# Side-chain substitutions in a minibinder for a Hyphomicrobiales response regulator

The binder covered one face of a response regulator from Hyphomicrobiales, made up of an exposed, largely hydrophobic strand and the helices on either side.

Target: MSGDAIVIIEDNEDLRDEIVDYLRRRGRAAVGCRTLAEAQDVCRQQSPAVVVADIHLPDGDGVTFCRDMAERYPDIKWVLMSGNADLVRQGNQARTSAFAVIDKPIPLRTLDRFVADATVRRAR

Starting binder, 72 residues: SRRMIERVLESVRGFLPDASPSFLRRLEAVLERALAAGATRLSPLFNVSENEITVYAETDDDVLEYEVEITQ

Computed backbone of the complex, before any changes:
């Protein structure tokens, strides 16, 4: 049951609502979080299939968050949305993290396809 | 268009500054194939754990995906 959730961490309310509303119209169990702390609570209470996080959030750095959480929750597919690939590259030089990175702005149809792919892979 | 290809290559060089010329040529060939298939938008996704780039190509009716392994 809980393994179908898609968590979107984005502090911009309009962008967050746009993404969540779109994914819900596609039939997905999308949950919007403004902060990393809210997302941690969701992960603790549920087992989301995918977490998509913006890199800059009010309560911390999305790169550090995804690195730490991917170790704790290896079955979740972790994805960073980056406005600057250099910043993400610098945080991932060790190549020890189990997450993906996609550049912003992310087209919604592309995000939906990625979420669908990640959900299928998890169910296998 | 050539502009979409250049934007993807710019993003890839930013993420992978040491990308080999042969990898970049293979990536460019994949991007050309995506455009020939009708893509109007190209979006790279860097899959660090799989050592590959997935290119998502939006066409009028579909989102196609092309996987490119990162090699020397």
């Amino acid at each position: 049951m809980s393994g179908d959730a898609i968590v979107i961490i984005e502090d911009n309310e309009d962008l967050r609502d746009e993404i969540v509303d779109y994914l819900r119209r596609r039939g997905r169990a999308a949950v919007g979080c403004r902060t990393l702390a809210e997302a941690q609570d969701v992960c603790r209470q549920q087992s989301p299939a995918v977490v998509v996080a913006d890199i800059h959030l009010p309560d911390g750095d999305g790169v550090t968050f995804c690195r730490d959480m991917a170790e704790r929750y290896p079955d979740i597919k972790w994805v960073l949305m980056s406005g600057n690939a250099d910043l993400v590259r610098q945080g991932n030089q060790a190549r020890t993290s189990a997450f993906a990175v996609i550049d912003k702005p992310i087209p919604l149809r592309t995000l939906d396809r990625f979420v669908a792919d990640a959900t299928v892979r998890r169910a296998r | 268009s050539r502009r979409m290809i250049e934007r993807v290559l710019e993003s890839v060089r930013g993420f992978l500054p040491d990308a080999s010329p042969s990898f970049l040529r293979r990536l460019e060939a994949v991007l050309e194939r995506a455009l020939a298939a009708g893509a109007t938008r190209l979006s790279p996704l860097f899959n660090v754990s799989e050592n590959e780039i997935t290119v998502y190509a939006e066409t009028d009716d579909d989102v196609l995906e092309y996987e490119v392994e990162i090699t020397q």

The target's strand ran from Ala100 to Asp103, with Arg95 on one flank and Arg109, Thr110, Arg113 and Phe114 on the other. Binder Phe46 paired with target Val101 through the backbone. All structures and outcomes here were predicted computationally, and binding was never measured. Each mutant was built on, and compared with, the best design up to that point, called the working design.

## Gly14Arg

Gly14, in the binder's first helix, had no steady contact with the target. The arginine mutant ranked better and became the working design. Arg14 lay against target Leu87 and Val88, and neighbouring Phe15 reached target Gln90. The long side chain probably covered surface that glycine could not reach.

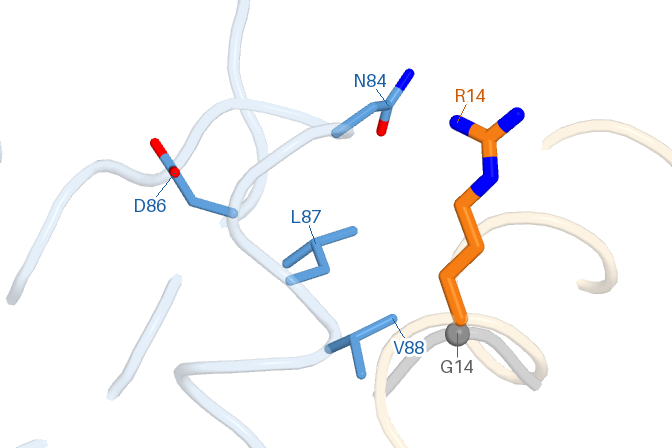
Gly14Arg near target Leu87 and Val88, with the old side chain in gray, the new one in orange and target residues in blue. Only one of the repeated predictions is pictured each time, with dashes for its possible hydrogen bonds; the text follows the consensus of the predictions, so the two can differ.

## Leu45Tyr

Leu45, on the binder's first strand, rested on target Ala100, Ile102 and Phe114. Tyrosine was predicted to weaken binding greatly and was not kept. It still touched Ile102 and Phe114 but left Ala100, and binder Glu58 lost its packing on target Pro107. A large ring with a polar tip seemed a poor fit for this hydrophobic patch.

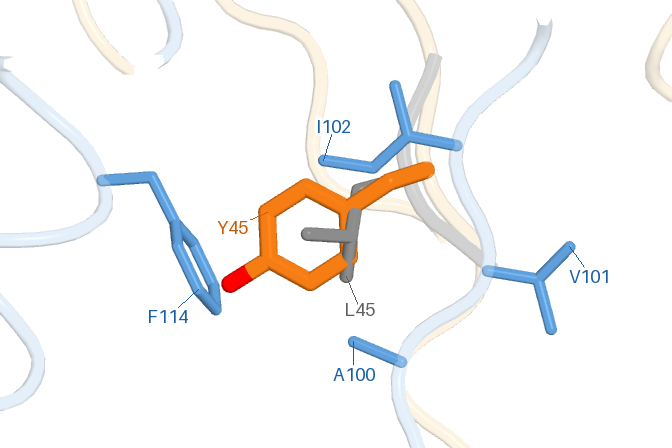
Leu45Tyr with target Ala100, Val101, Ile102 and Phe114.

## Glu58Asp and Thr59Asp

Binder Glu58 packed against target Pro107, formed a salt bridge with Arg109 and hydrogen-bonded to Thr110. The backbone of Thr59 bonded to Arg109. The double mutant ranked worse and was dropped. Asp58 kept the salt bridge but lost Pro107 and Thr110, and the backbones of binder residues 59 and 62 released Arg109. Aspartate may have been too short at 58, though the substitutions were not separated.

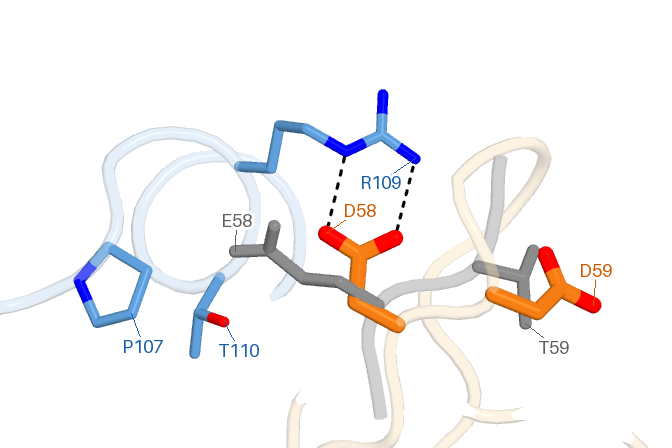
Glu58Asp and Thr59Asp with target Pro107, Arg109 and Thr110.

## Leu45Ile and Phe46Trp

Leu45 sat on target Ala100, Ile102 and Phe114, while Phe46 both packed on and paired with Val101. Together the substitutions were expected to help, and both entered the working design. Ile45 exchanged Ala100 for Ile106, and Trp46 added packing on Arg95. Binder Val48 gained a backbone hydrogen bond to target Phe99, and Phe15 shifted onto Ile102 and Asp103. Fuller packing and longer strand pairing were plausible causes, but neither substitution could be credited alone.

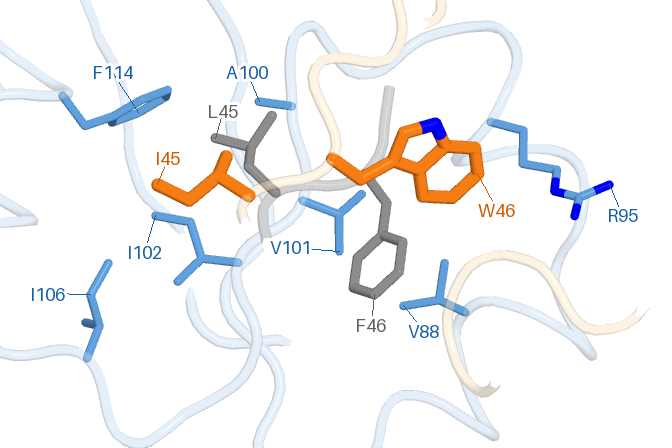
Leu45Ile and Phe46Trp with target Arg95, Val101, Ile102, Ile106 and Phe114.

## Phe15Tyr and Thr59Val

Binder Phe15 lay over target Val101, Ile102 and Asp103, and Thr59 held Arg109 through its backbone. The ranking stayed about the same, so the working design stood. Tyr15 added contact with Leu87 and a hydrogen bond to the Asp103 backbone. Val59 let go of Arg109, which the backbone of binder Asp60 took up, and Glu58 lost Pro107 and Thr110. Gains and losses may have cancelled.

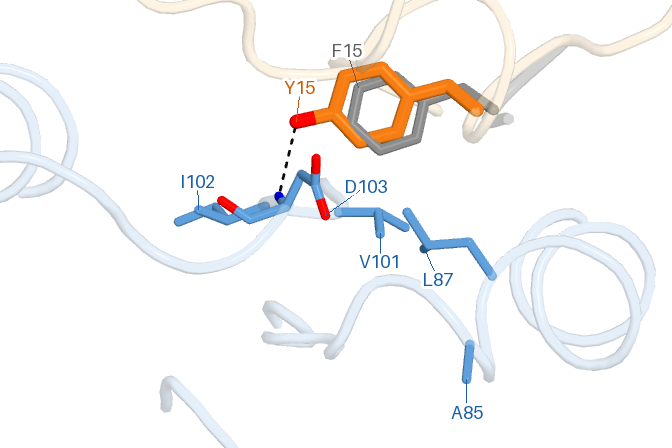
Phe15Tyr with target Leu87, Val101, Ile102 and Asp103.

## Asn47Asp and Val48Phe

Binder Asn47 only grazed target Phe99 and Ala100. Val48, in the following loop, nestled against Arg95, Phe99 and Ala100 and paired with the Phe99 backbone. This mutant ranked far worse and was set aside. Asp47 formed a salt bridge with target Arg121, and Phe48 spread onto Ala94, Ala98 and Val101, but binder Ser49 lost its backbone bond to Phe99. The added contacts apparently did not make up for the disturbed pairing.

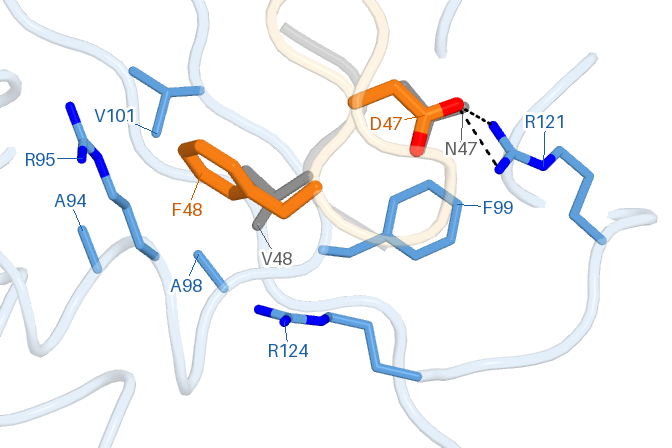
Asn47Asp and Val48Phe with target Ala94, Arg95, Phe99 and Arg121.

## Phe15Tyr and Val48Phe

Phe15 covered target Val101 to Asp103, and Val48 contacted Arg95, Phe99 and Ala100. The combination was expected to hurt badly and was not adopted. Tyr15 left Ile102, Phe48 touched only Arg95 and Val101, and neither Phe48 nor Ser49 paired with Phe99. Because Tyr15 had been tolerated in another combination, Phe48 was the likelier cause.

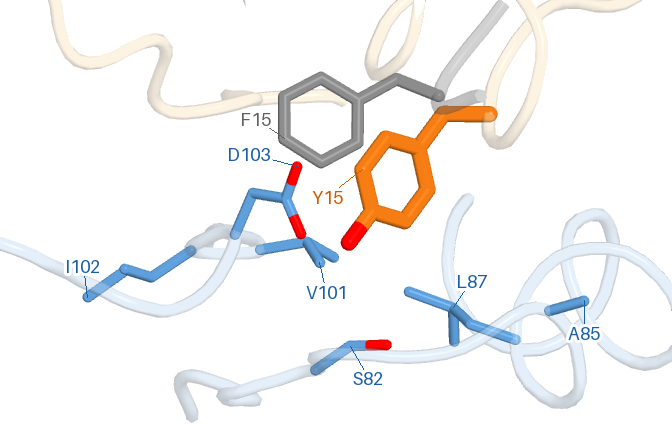
Phe15Tyr with target Ala85, Leu87, Val101 and Asp103.

## Leu16Phe and Ser49Asn

Binder Leu16 had no lasting target contact, whereas Ser49 leaned on target Phe99 and paired with its backbone. Predicted binding weakened, and the pair was discarded. Phe16 also stayed clear of the target, Asn49 merely brushed Ala98 and Phe99, and binder Phe15 slipped off Val101 and Ile102. Either substitution might have been responsible, Asn49 by breaking the pairing or Phe16 by shifting its neighbour.

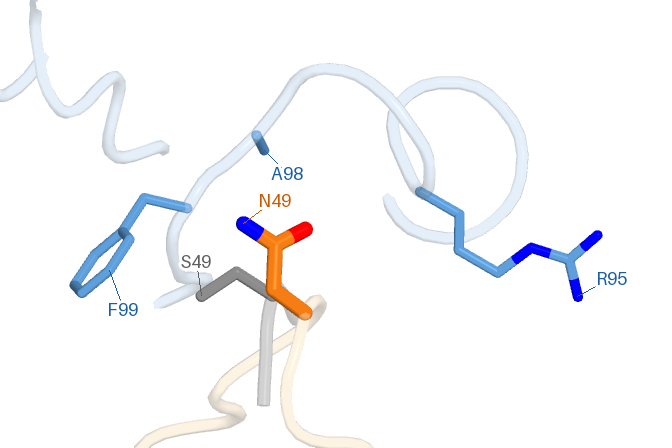
Ser49Asn with target Arg95, Ala98 and Phe99.

## Arg14Lys and Ile45Val

In the working design, Arg14 now touched target Ala85 and formed a salt bridge with Asp103, while Ile45 contacted Ile102, Ile106 and Phe114. The mutant ranked about level and was not carried forward. Lys14 kept Ala85 without the salt bridge, and Val45 lost only Ile106. Neither lost contact appeared essential, although a new salt bridge from binder Asp62 to target Arg113 may have compensated.

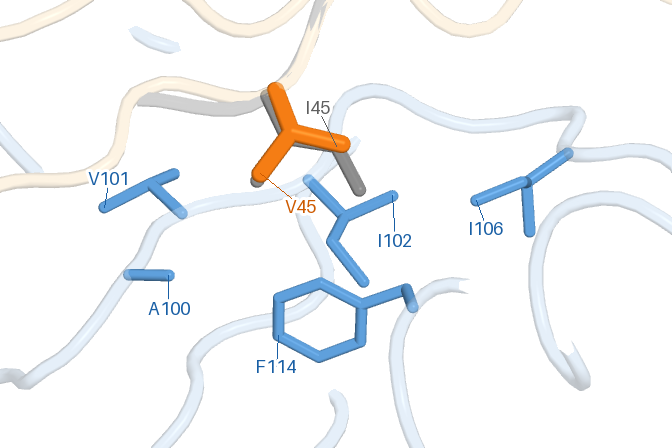
Ile45Val with target Ile102, Ile106 and Phe114.

## Ser49Ala

Binder Ser49 met target Phe99 through packing and a backbone hydrogen bond. Alanine left predicted binding essentially unchanged, and serine was retained. Both interactions survived, suggesting that the position of the backbone mattered more than the hydroxyl.

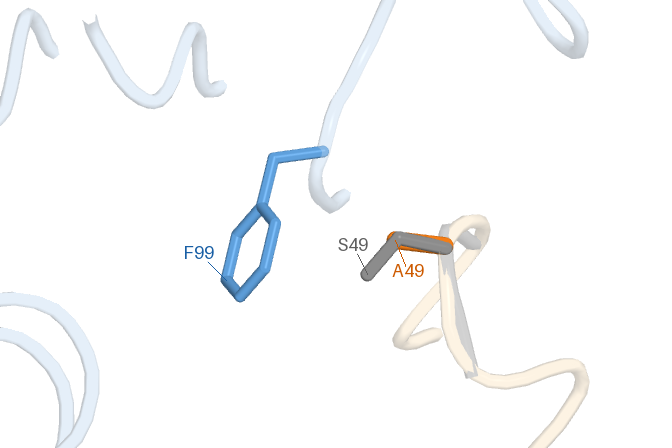
Ser49Ala with target Phe99.

## Val48Phe

Val48, which packed against target Arg95, Phe99 and Ala100, was replaced on its own. The mutant ranked far worse, and valine stayed. Phe48 kept its backbone bond to Phe99, but its packing moved from Phe99 and Ala100 to Ala98 and Val101, and Ser49 came unpaired. This substitution alone was thus enough for a large predicted loss, probably because the ring displaced the loop.

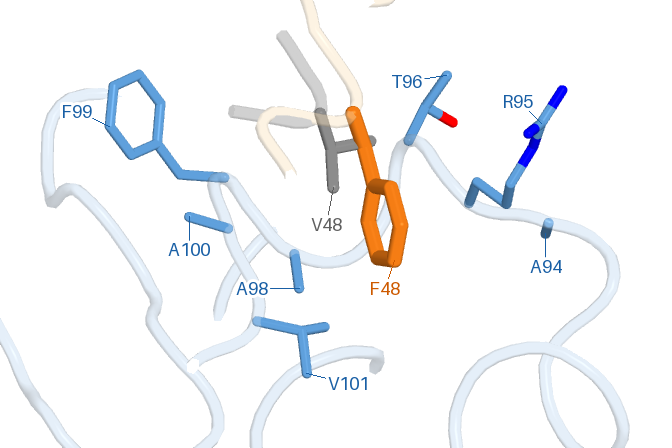
Val48Phe with target Arg95, Ala98, Phe99, Ala100 and Val101.

## Glu58Tyr

Binder Glu58 contacted target Pro107, Arg109 and Thr110. Tyrosine was expected to hurt severely and was rejected. It preserved the hydrogen bonds to Thr110 but lost Pro107 and the Arg109 salt bridge, and the backbones of binder Thr59 and Asp62 released Arg109. The earlier Asp58 mutant had lost these backbone bonds too, so glutamate's length and charge together may have held Arg109 against the loop.

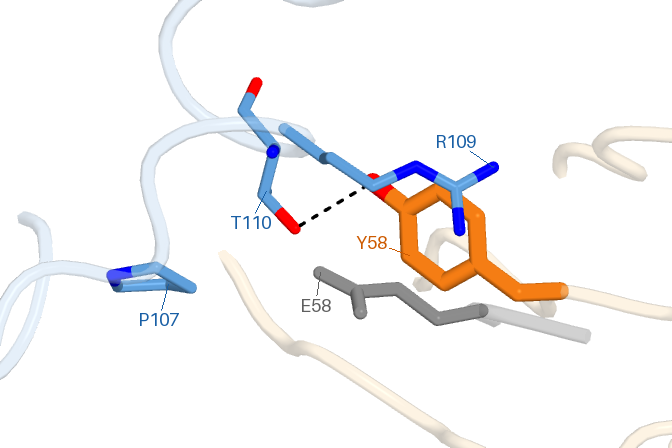
Glu58Tyr with target Pro107, Arg109 and Thr110.

## Glu52Lys

Glu52, on the binder's second strand, made no stable contact with the target. Reversing its charge had little effect on the ranking, and the substitution was not kept. Lys52 also remained free, which probably explained the indifference.

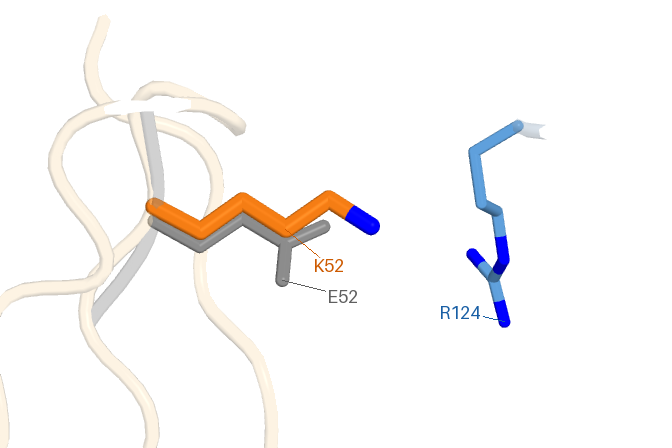
Glu52Lys with target Arg124.

## Arg33Glu

Arg33 lay in the binder's second helix, away from the interface. With glutamate, predicted binding was much the same, and the working design was unchanged. Glu33 made no contact either, and was presumably too distant for its charge to matter.

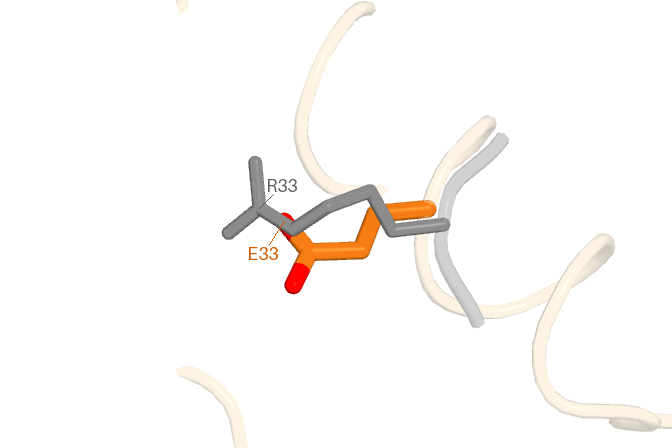
Arg33Glu, with no target residue near enough to be drawn.

## Arg13Leu and Val48Phe

Binder Arg13 did not engage the target, while Val48 sat against Arg95, Phe99 and Ala100. A large weakening of binding was predicted, and neither substitution was taken up. Leu13 made no contact. Phe48 touched a broader surface, but Ser49 again came unpaired and binder Trp46 lost its packing on target Val101. The pattern was consistent with crowding by Phe48.

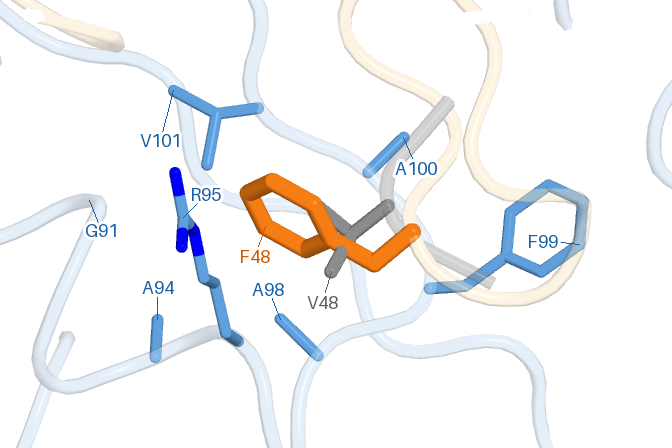
Val48Phe with target Ala94, Arg95, Ala98, Phe99 and Val101.

## Val48Gly

This substitution removed the binder side chain that rested on target Arg95, Phe99 and Ala100. It ranked far worse and was not kept. Gly48 retained only its backbone bond to Phe99, and Ser49 lost hold of that residue. Valine probably supplied enough bulk to seat the loop without pushing it away.

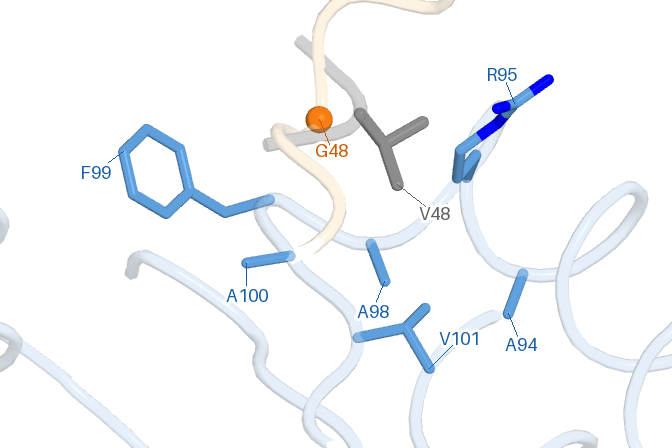
Val48Gly with target Arg95, Phe99 and Ala100.

## The best design and what the predictions favored

The best design carried Gly14Arg, Leu45Ile and Phe46Trp. It ranked far better than the start, and its interface was predicted with confidence.

Final binder: SRRMIERVLESVRRFLPDASPSFLRRLEAVLERALAAGATRLSPIWNVSENEITVYAETDDDVLEYEVEITQ

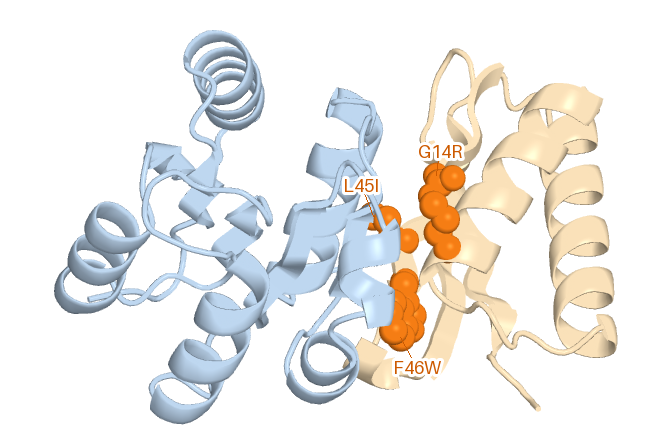
The final complex, with the target in pale blue, the binder in pale orange and the side chains that differ from the start as orange spheres.

The predictions favored backbone pairing along the target's exposed strand, from binder position 46 to Val101 and from positions 48 and 49 to Phe99. Valine suited position 48, and every phenylalanine or glycine variant there lost the pairing at 49 and ranked far worse. Serine or alanine served at 49, whereas asparagine appeared in a worse-ranked pair.

Around this strand, the preferred side chains were a branched aliphatic residue at 45 against target Ile102 and Phe114, tryptophan at 46 against Arg95 and Val101 (tested only with Ile45), and an aromatic ring at 15 over Val101 to Asp103. A long, basic residue suited position 14, and glutamate was favored at 58 beside target Arg109 and Thr110. Binder Tyr56, Val63 and Glu65 also engaged that helix but were never varied.

Charge reversals at binder positions 33 and 52 made little predicted difference. The predictions argued most strongly against aromatic rings at 45, 48 and 58 and against glycine at 48, and extra contacts did not pay when they came at the cost of strand pairing.